Nanobody variants against ribosomal protein uL14

The target is large ribosomal subunit protein uL14: MIGLKAKIPRSLGTASRIHCADNTGAKVVEIISVKKYRGVKNRHPRAGIGDMIIASVKKGTPEMRKQIVTGVVIRQKKEFRRPDGIRVSFEDNAVVLIDETGIPKGSEIKGPVARELANRFPKITSTATIVV

The starting nanobody is: QVKLEESGGGLVQAGGSLRLSCAASERIDRDAVMAWFRQAPGAEREFVAVIVWGSGKTYYADSVKGRFTISRDNAKVTVYLQMNNLKREDTAVYFCAVYDYVREGGRLVIKPYWGQGTQVTVSS

Predicted starting complex, target first:
Amino acid sequence: MIGLKAKIPRSLGTASRIHCADNTGAKVVEIISVKKYRGVKNRHPRAGIGDMIIASVKKGTPEMRKQIVTGVVIRQKKEFRRPDGIRVSFEDNAVVLIDETGIPKGSEIKGPVARELANRFPKITSTATIVV
Amino acid sequence: QVKLEESGGGLVQAGGSLRLSCAASERIDRDAVMAWFRQAPGAEREFVAVIVWGSGKTYYADSVKGRFTISRDNAKVTVYLQMNNLKREDTAVYFCAVYDYVREGGRLVIKPYWGQGTQVTVSS
């Protein structure tokens, strides 16, 4: 039981449009690349909760729309199962933007953050109002 | 760490063409993202074009779509920016960047590495 983790299907590919849940001025981002720590054999890696992405900002302030940003997926519509057998699905796919150190660029996060982020992104979960 | 060396900048008349190159000092990971940015005088740096190294997928800023083409040569570890139908508003320092995976203090981050830039000047 120690070390049991949710099995998270990775459904978000390149060109997926995802809501930005923070207050950075970005509203919608488009995934350019999913960066994995370890290499993957697939030519088109996909993202799910807890994955880091590189994205372009498609809707937001004019300044944000001129940028390439790094973010972490905090919610996904695709259902996943936790070790206790509970199935979880969020109402949307959402990211928060991070700086180069993994700290949220914004000061607020709208809506819930999946608890699966707590180990790798404690600053995101500590900034979140609700962790589910 | 990877080092980036831009070349190909210069002075060109409006309507003309120019090709920028950016050579990387090391092999680039398949999922790495290489990009061209530009910074006009008094403005903030803005993205121009992006290529995913392994897949070759490209993304462009709206202001350059149809005029600029990003490409890469895997054997030479080089990314290119072909700039056609140049306009005065394209005048800027152009920077090459690679977004790579960096471990800092036990944490995993993604941050860009930058070249020194190359000047492009479009005259009337």
């Amino acid at each position: 039981m120690i070390g049991l983790k949710a099995k998270i299907p990775r459904s978000l590919g390149t060109a997926s449009r995802i809501h930005c849940a923070d207050n950075t001025g970005a509203k919608v981002v488009e995934i350019i690349s999913v960066k994995k720590y370890r290499g993957v054999k697939n030519r088109h890696p996909r993202a799910g909760i807890g994955d880091m992405i590189i994205a372009s900002v498609k809707k937001g302030t004019p300044e944000m729309r001129k940028q390439i940003v790094t973010g972490v997926v905090i919610r996904q519509k695709k259902e996943f199962r936790r070790p206790d057998g509970i199935r979880v699905s969020f109402e949307d796919n959402a990211v928060v933007l991070i700086d180069e150190t993994g700290i949220p660029k914004g000061s607020e996060i709208k809506g819930p953050v999946a608890r699966e982020l707590a180990n790798r992104f404690p600053k995101i979960t500590s900034t979140a109002t609700i962790v589910v | 760490q990877v080092k980036l060396e831009e070349s190909g900048g210069g002075l060109v008349q409006a309507g003309g063409s120019l090709r920028l190159s950016c050579a990387a000092s090391e092999r680039i990971d398949r999922d790495a993202v290489m990009a061209w940015f530009r910074q006009a005088p008094g403005a903030e740096r803005e993205f121009v074009a992006v290529i995913v190294w392994g897949s070759g997928k490209t993304y462009y800023a709206d202001s350059v779509k149809g005029r600029f083409t990003i490409s890469r040569d895997n054997a030479k570890v080089t990314v290119y920016l072909q700039m056609n139908n140049l306009k005065r508003e394209d005048t800027a320092v152009y920077f090459c960047a690679v977004y790579d995976y960096v471990r800092e203090g036990g944490r995993l981050v993604i941050k860009p590495y930058w070249g020194q830039g190359t000047q492009v000047t479009v005259s009337s």

All structures and binding effects here are inferred by computation, not observed in experiments. Residues are numbered sequentially along each chain, not by an antibody scheme, and every swap is in the binder.

The nanobody sits across the target's strands. Its Val33, Phe37, Phe47, Val50, Val52, Tyr59 and Tyr99 cover a nonpolar patch formed by target Ile32, Ile54 and Ile68. Binder Asp31 and Asp100 form salt bridges with target Lys35, while framework Phe47 pairs backbone to backbone with target Lys66. This design is the initial baseline.

Tyr59→Leu changes a CDR2 residue that rests on target Ile32. The swap is predicted to make binding no different. Leucine keeps that contact, so the ring seems dispensable, although binder Val52 loses target Ile32 and binder Lys57 loses its hydrogen bond to target Thr14. The baseline stands.

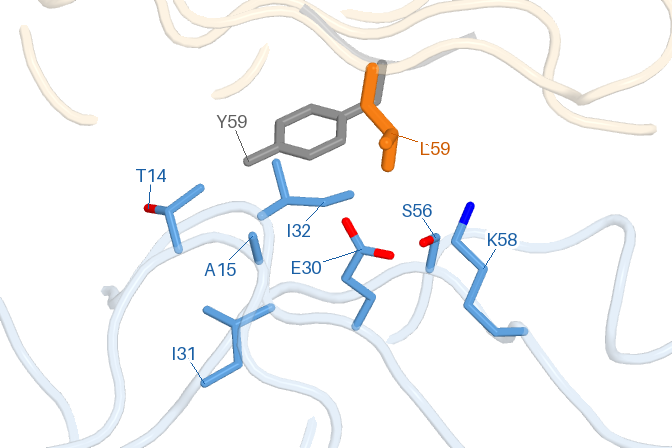
Tyr59→Leu near target Ile32 and Thr14, with the old side chain gray, the new one orange and target residues blue. Here and below, any dashes link polar atoms that lie close in one sampled model; the description keeps to bonds found in a majority of the models.

Gly54→Thr and Asp100→Tyr come together. Gly54 in CDR2 has no steady target contact, while Asp100 in CDR3 pairs with target Lys35. Against the target, the variant is predicted to perform far worse than the baseline. No reliable pose emerges. The lost charge pair or the loss of glycine's flexibility could be responsible, and neither swap is kept.

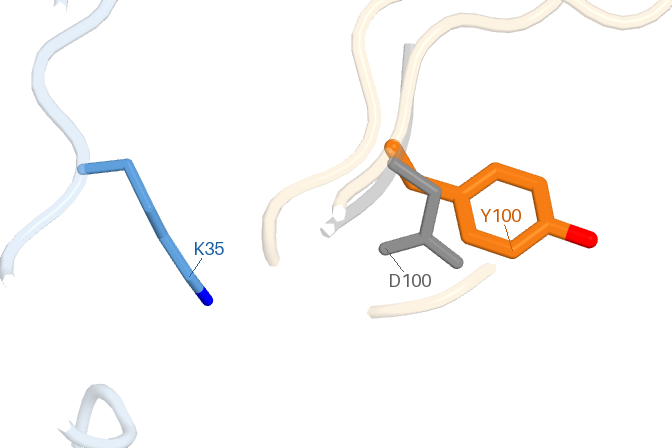
Asp100→Tyr beside target Lys35.

Tyr59→Ile again replaces the ring lying on target Ile32. Relative to the baseline, it does not alter the modelled association. Isoleucine holds the same contact, and binder Lys57 now touches target Thr14 without a hydrogen bond. Position 59 appears tolerant, and tyrosine stays.

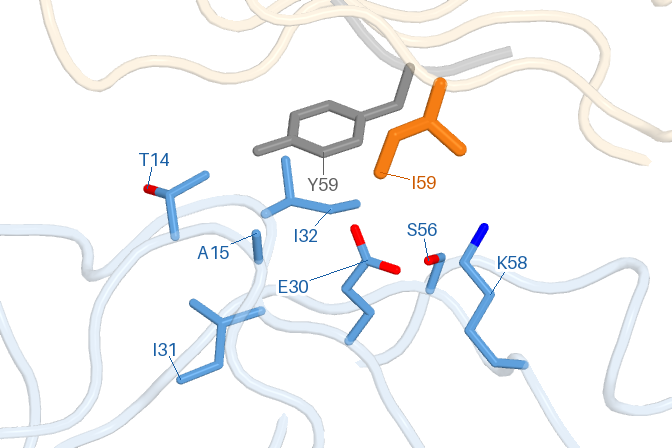
Tyr59→Ile near target Thr14, Glu30 and Ile32.

Leu108→Pro alters a CDR3 residue that leans on target Tyr37. For this variant, predicted binding persists essentially unchanged. Proline only grazes target Met52 and Arg120, and some contacts elsewhere drop away, suggesting that the leucine contributes little in this pose. The baseline is retained.

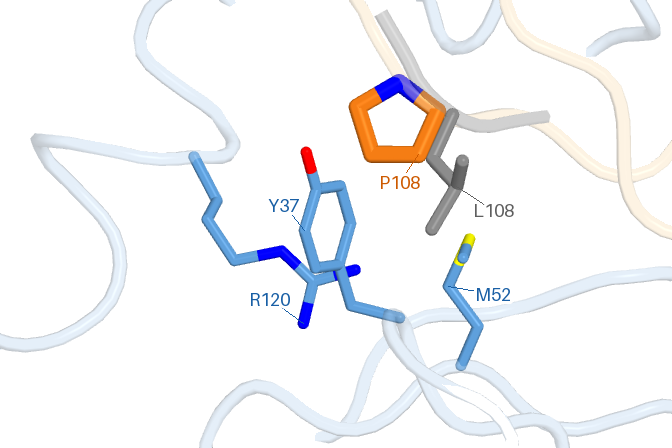
Leu108→Pro with target Tyr37, Met52 and Arg120.

Tyr99→Ile replaces the CDR3 ring covering target Ile54 and Ile68. The swap improves predicted binding. Isoleucine keeps both partners, while binder Asp29 gains a salt bridge to target Lys35, binder Asp31 a hydrogen bond to the backbone of target Lys36, and binder Arg45 a backbone hydrogen bond to target Gln67. A few packing contacts are lost, but the smaller nonpolar side chain may let the nanobody settle more favorably. Ile99 enters the baseline.

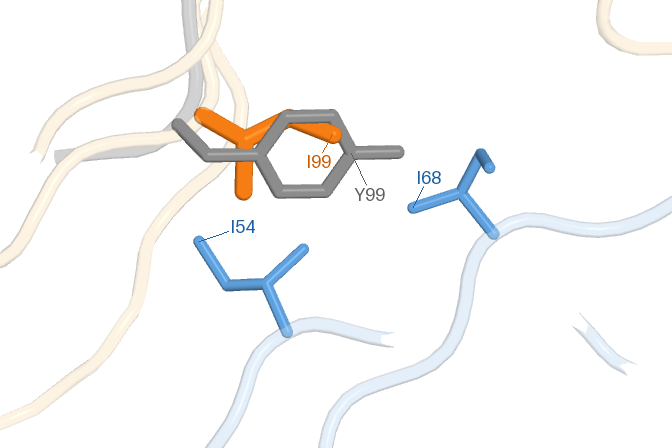
Tyr99→Ile against target Ile54 and Ile68.

Ile110→Ser changes a CDR3 residue spanning target Met52, Ile54 and Thr70. In the model, the variant behaves as a weaker binder. Serine touches and hydrogen-bonds to target Thr70 but no longer reaches the other two. The polar bond apparently cannot repay the lost nonpolar packing, so Ile110 stays.

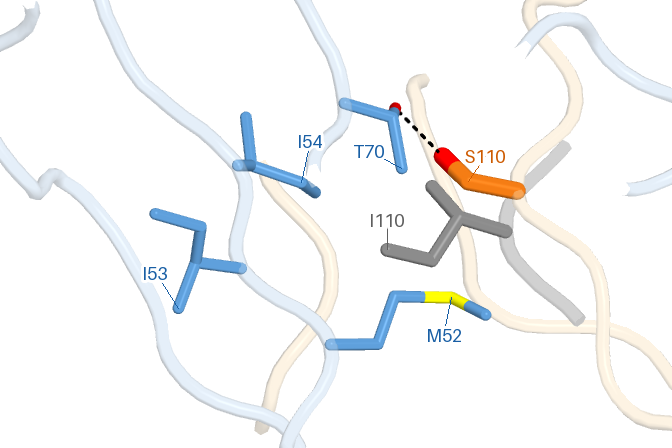
Ile110→Ser among target Met52, Ile54 and Thr70.

Val52→Leu lengthens a CDR2 side chain seated on target Ile32. The swap makes computed binding weaker. Despite its size, leucine merely brushes target Thr14, Ile32 and Ser33, and the bond from binder Arg45 to target Gln67 disappears. Valine's compact shape probably fits better, and it is retained.

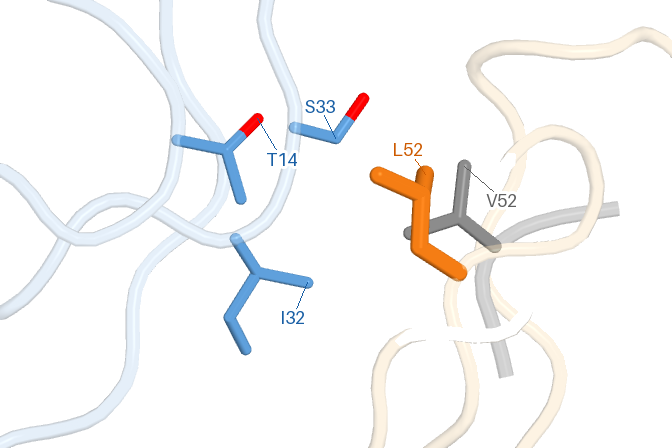
Val52→Leu near target Thr14, Ile32 and Ser33.

Val33→Gln alters a CDR1 residue in contact with target Ile54. Against the target, this variant is expected to perform far worse than the baseline. The model cannot place it with confidence. A longer, polar side chain plausibly suits the isoleucine patch poorly, since a buried amide needs hydrogen-bond partners. Val33 stays.

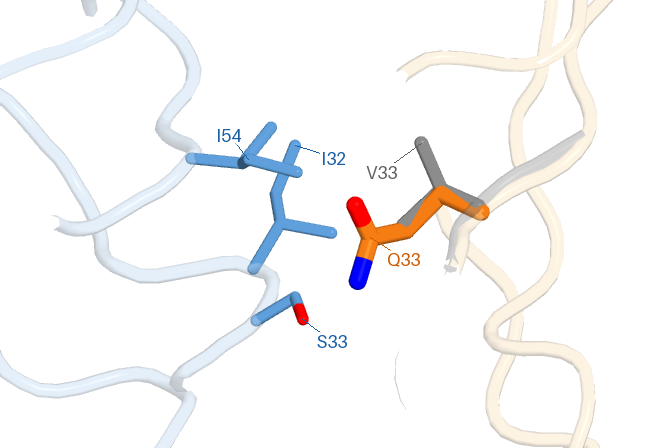
Val33→Gln laid onto the earlier design's pose, with target Ile32, Ser33 and Ile54.

Val50→Ile is paired with Ile110→Lys. Val50 in CDR2 touches target Ile32 and Ile68, and Ile110 covers target Met52, Ile54 and Thr70. Relative to the baseline, the pair greatly weakens the predicted association, and no dependable pose results. A penalty for placing charge on a nonpolar surface would agree with the serine result at 110, but crowding at 50 cannot be excluded. Both swaps are dropped.

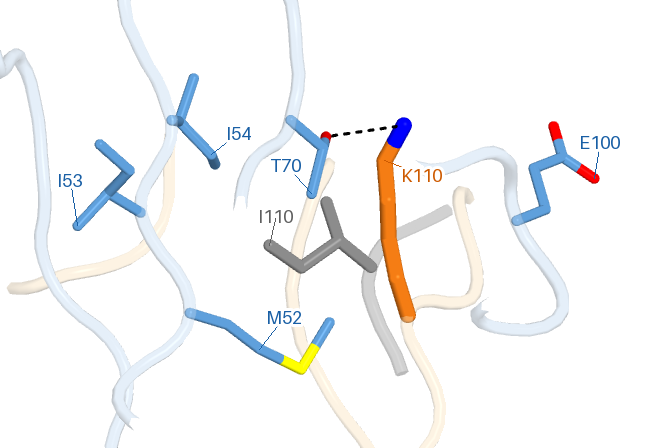
Ile110→Lys with target Met52, Ile54, Thr70 and Glu100.

Asp31→Asn comes with Tyr59→Ile. Asp31 in CDR1 lies against target Lys35 and Lys36, bonding to the latter's backbone and, through its own backbone, to target Ser33. Tyr59 rests on target Ile32. For this variant, predicted binding deteriorates sharply. Asn31 keeps only the bond to target Ser33, Ile59 keeps its contact, and binder Tyr101 loses its bonds to target Ser33. Because Tyr59→Ile alone is neutral in the starting design, removing a negative charge beside two lysines is the likelier cause. The baseline holds.

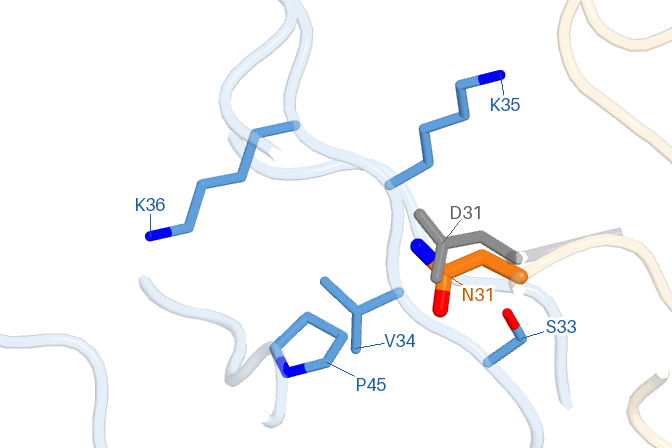
Asp31→Asn near target Ser33, Lys35 and Lys36.

Asp31→Ile and Val33→Asn change two CDR1 residues, the first touching target Ser33, Lys35 and Lys36, the second target Ile54. Together they greatly weaken predicted binding, leaving no trustworthy pose. The pair removes charge near the lysines and adds polarity over the nonpolar patch. Either could matter, and neither is carried forward.

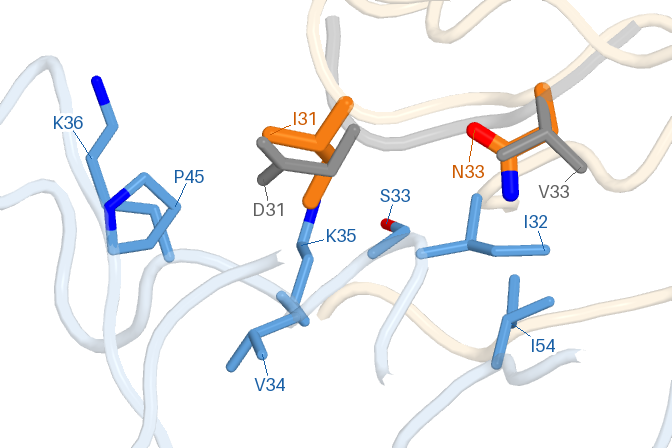
Asp31→Ile and Val33→Asn laid onto the earlier design's pose, with target Ile32, Lys35, Lys36 and Ile54.

Tyr101→Leu replaces a CDR3 residue that hydrogen-bonds to target Ser33 and lies across target Val34, Lys35 and Ile54. The modelled variant behaves as a poorer binder. Leucine retains only target Lys35, whose salt bridge shifts from binder Asp29 to Asp100. Tyrosine's combination of a broad ring and a hydroxyl probably suits this partly polar site, and it stays.

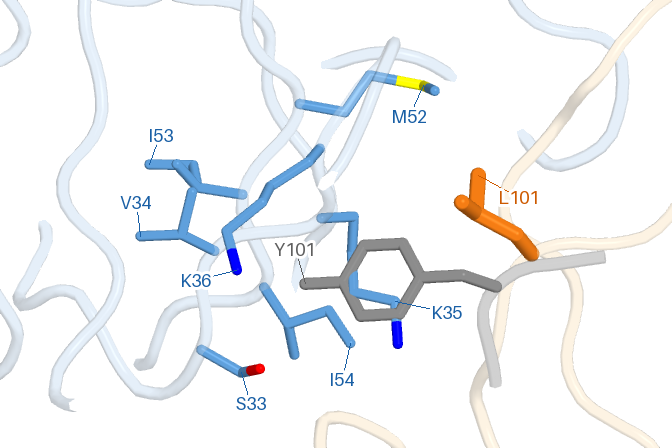
Tyr101→Leu among target Ser33, Val34, Lys35 and Ile54.

Arg107→His changes a CDR3 residue hydrogen-bonded to the backbone of target Arg120. The swap makes predicted binding stronger. Histidine instead packs against that arginine, and binder Tyr101 gains a bond to the backbone of target Val34. A mostly neutral ring may be a better neighbor for arginine than another positive charge. His107 joins the baseline.

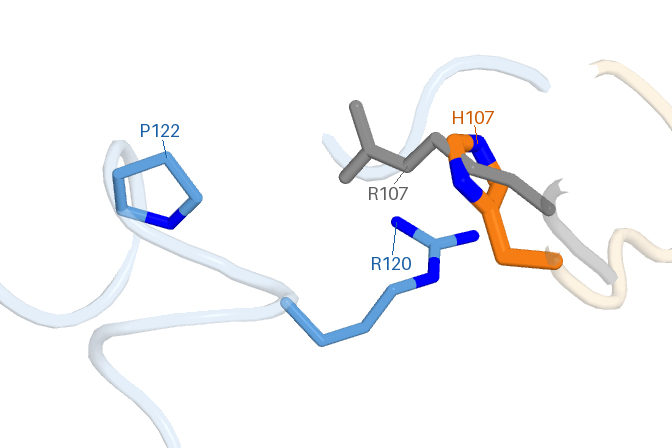
Arg107→His beside target Arg120 and Pro122.

Ile99→Tyr restores the starting residue, together with Pro112→Leu in the same loop. Ile99 covers target Ile54 and Ile68, and Pro112 touches target Glu100. Against the target, the variant is computed to perform better than the baseline. Tyr99 keeps both isoleucines, reaches target Thr70 and bonds to the backbone of target Ile68. Leu112 makes a backbone hydrogen bond to target Glu100. Replacing proline frees a backbone NH and may let the loop seat tyrosine differently, which could explain why isoleucine wins earlier, but neither swap is tested alone on this baseline. Both are carried forward.

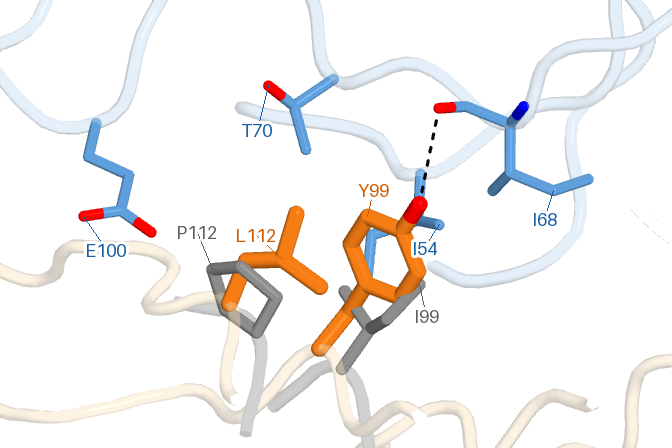
Ile99→Tyr and Pro112→Leu with target Ile54, Ile68, Thr70 and Glu100.

Asp31→Glu accompanies Tyr59→Glu. Asp31 engages target Ser33, Lys35 and Lys36, and Tyr59 sits on target Ile32. The pair has no appreciable effect on predicted binding. Glu31 keeps target Ser33 and Lys35, loses the bond to Lys36 and reaches target Pro45. Glu59 trades its packing for a hydrogen bond to target Ser56 and a salt bridge with target Lys58, but lies near the like charge of target Glu30. Gains and losses may cancel, and the baseline remains.

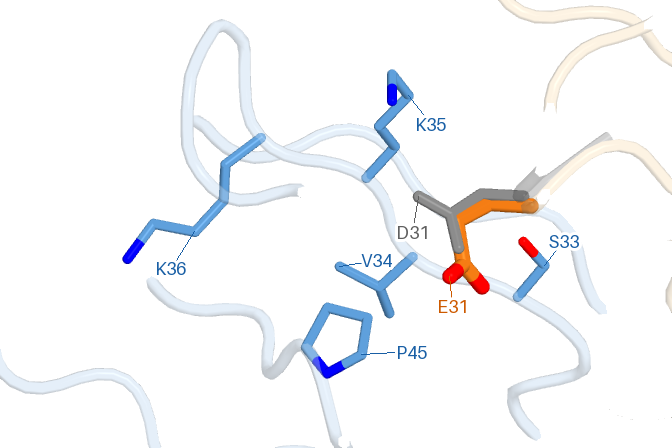
Asp31→Glu near target Ser33, Lys35, Lys36 and Pro45.

The best design overall carries Arg107→His and Pro112→Leu, with position 99 back at tyrosine. It is predicted to bind far better than the start, and its modelled interface is confident.

Its sequence is: QVKLEESGGGLVQAGGSLRLSCAASERIDRDAVMAWFRQAPGAEREFVAVIVWGSGKTYYADSVKGRFTISRDNAKVTVYLQMNNLKREDTAVYFCAVYDYVREGGHLVIKLYWGQGTQVTVSS

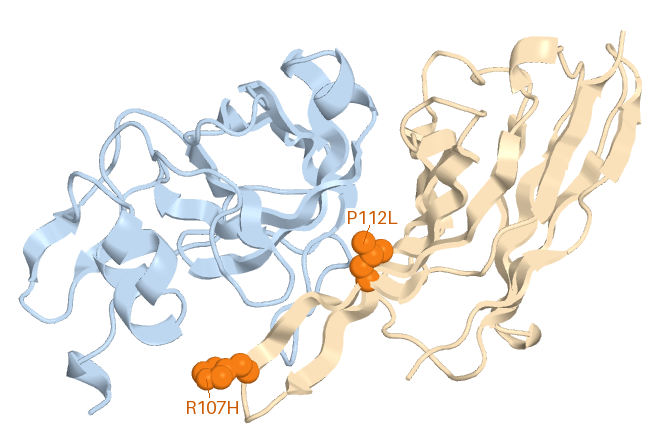
The final complex, with the target pale blue, the binder pale orange and the side chains that differ from the start as orange spheres.

The predictions favor a binder that covers target Ile32, Met52, Ile54 and Ile68 with well-fitted nonpolar side chains: valines at binder positions 33, 50 and 52, isoleucine at 110, and framework phenylalanines at 37 and 47. Binder position 99 takes isoleucine or tyrosine, apparently depending on the surrounding loop. Around this core, they favor an acidic residue at 31 near target Lys35, tyrosine at 101 bonding to target Ser33, and histidine over arginine at 107 beside target Arg120. Binder Leu112, bonding through its backbone to target Glu100, is favored in company with Tyr99.

Binder position 59 appears permissive, and 108 accepts proline in the starting design. The predictions argue against polar or charged side chains at binder positions 33 and 110, leucine at 52 or 101, and, more tentatively, losing the negative charge at 31.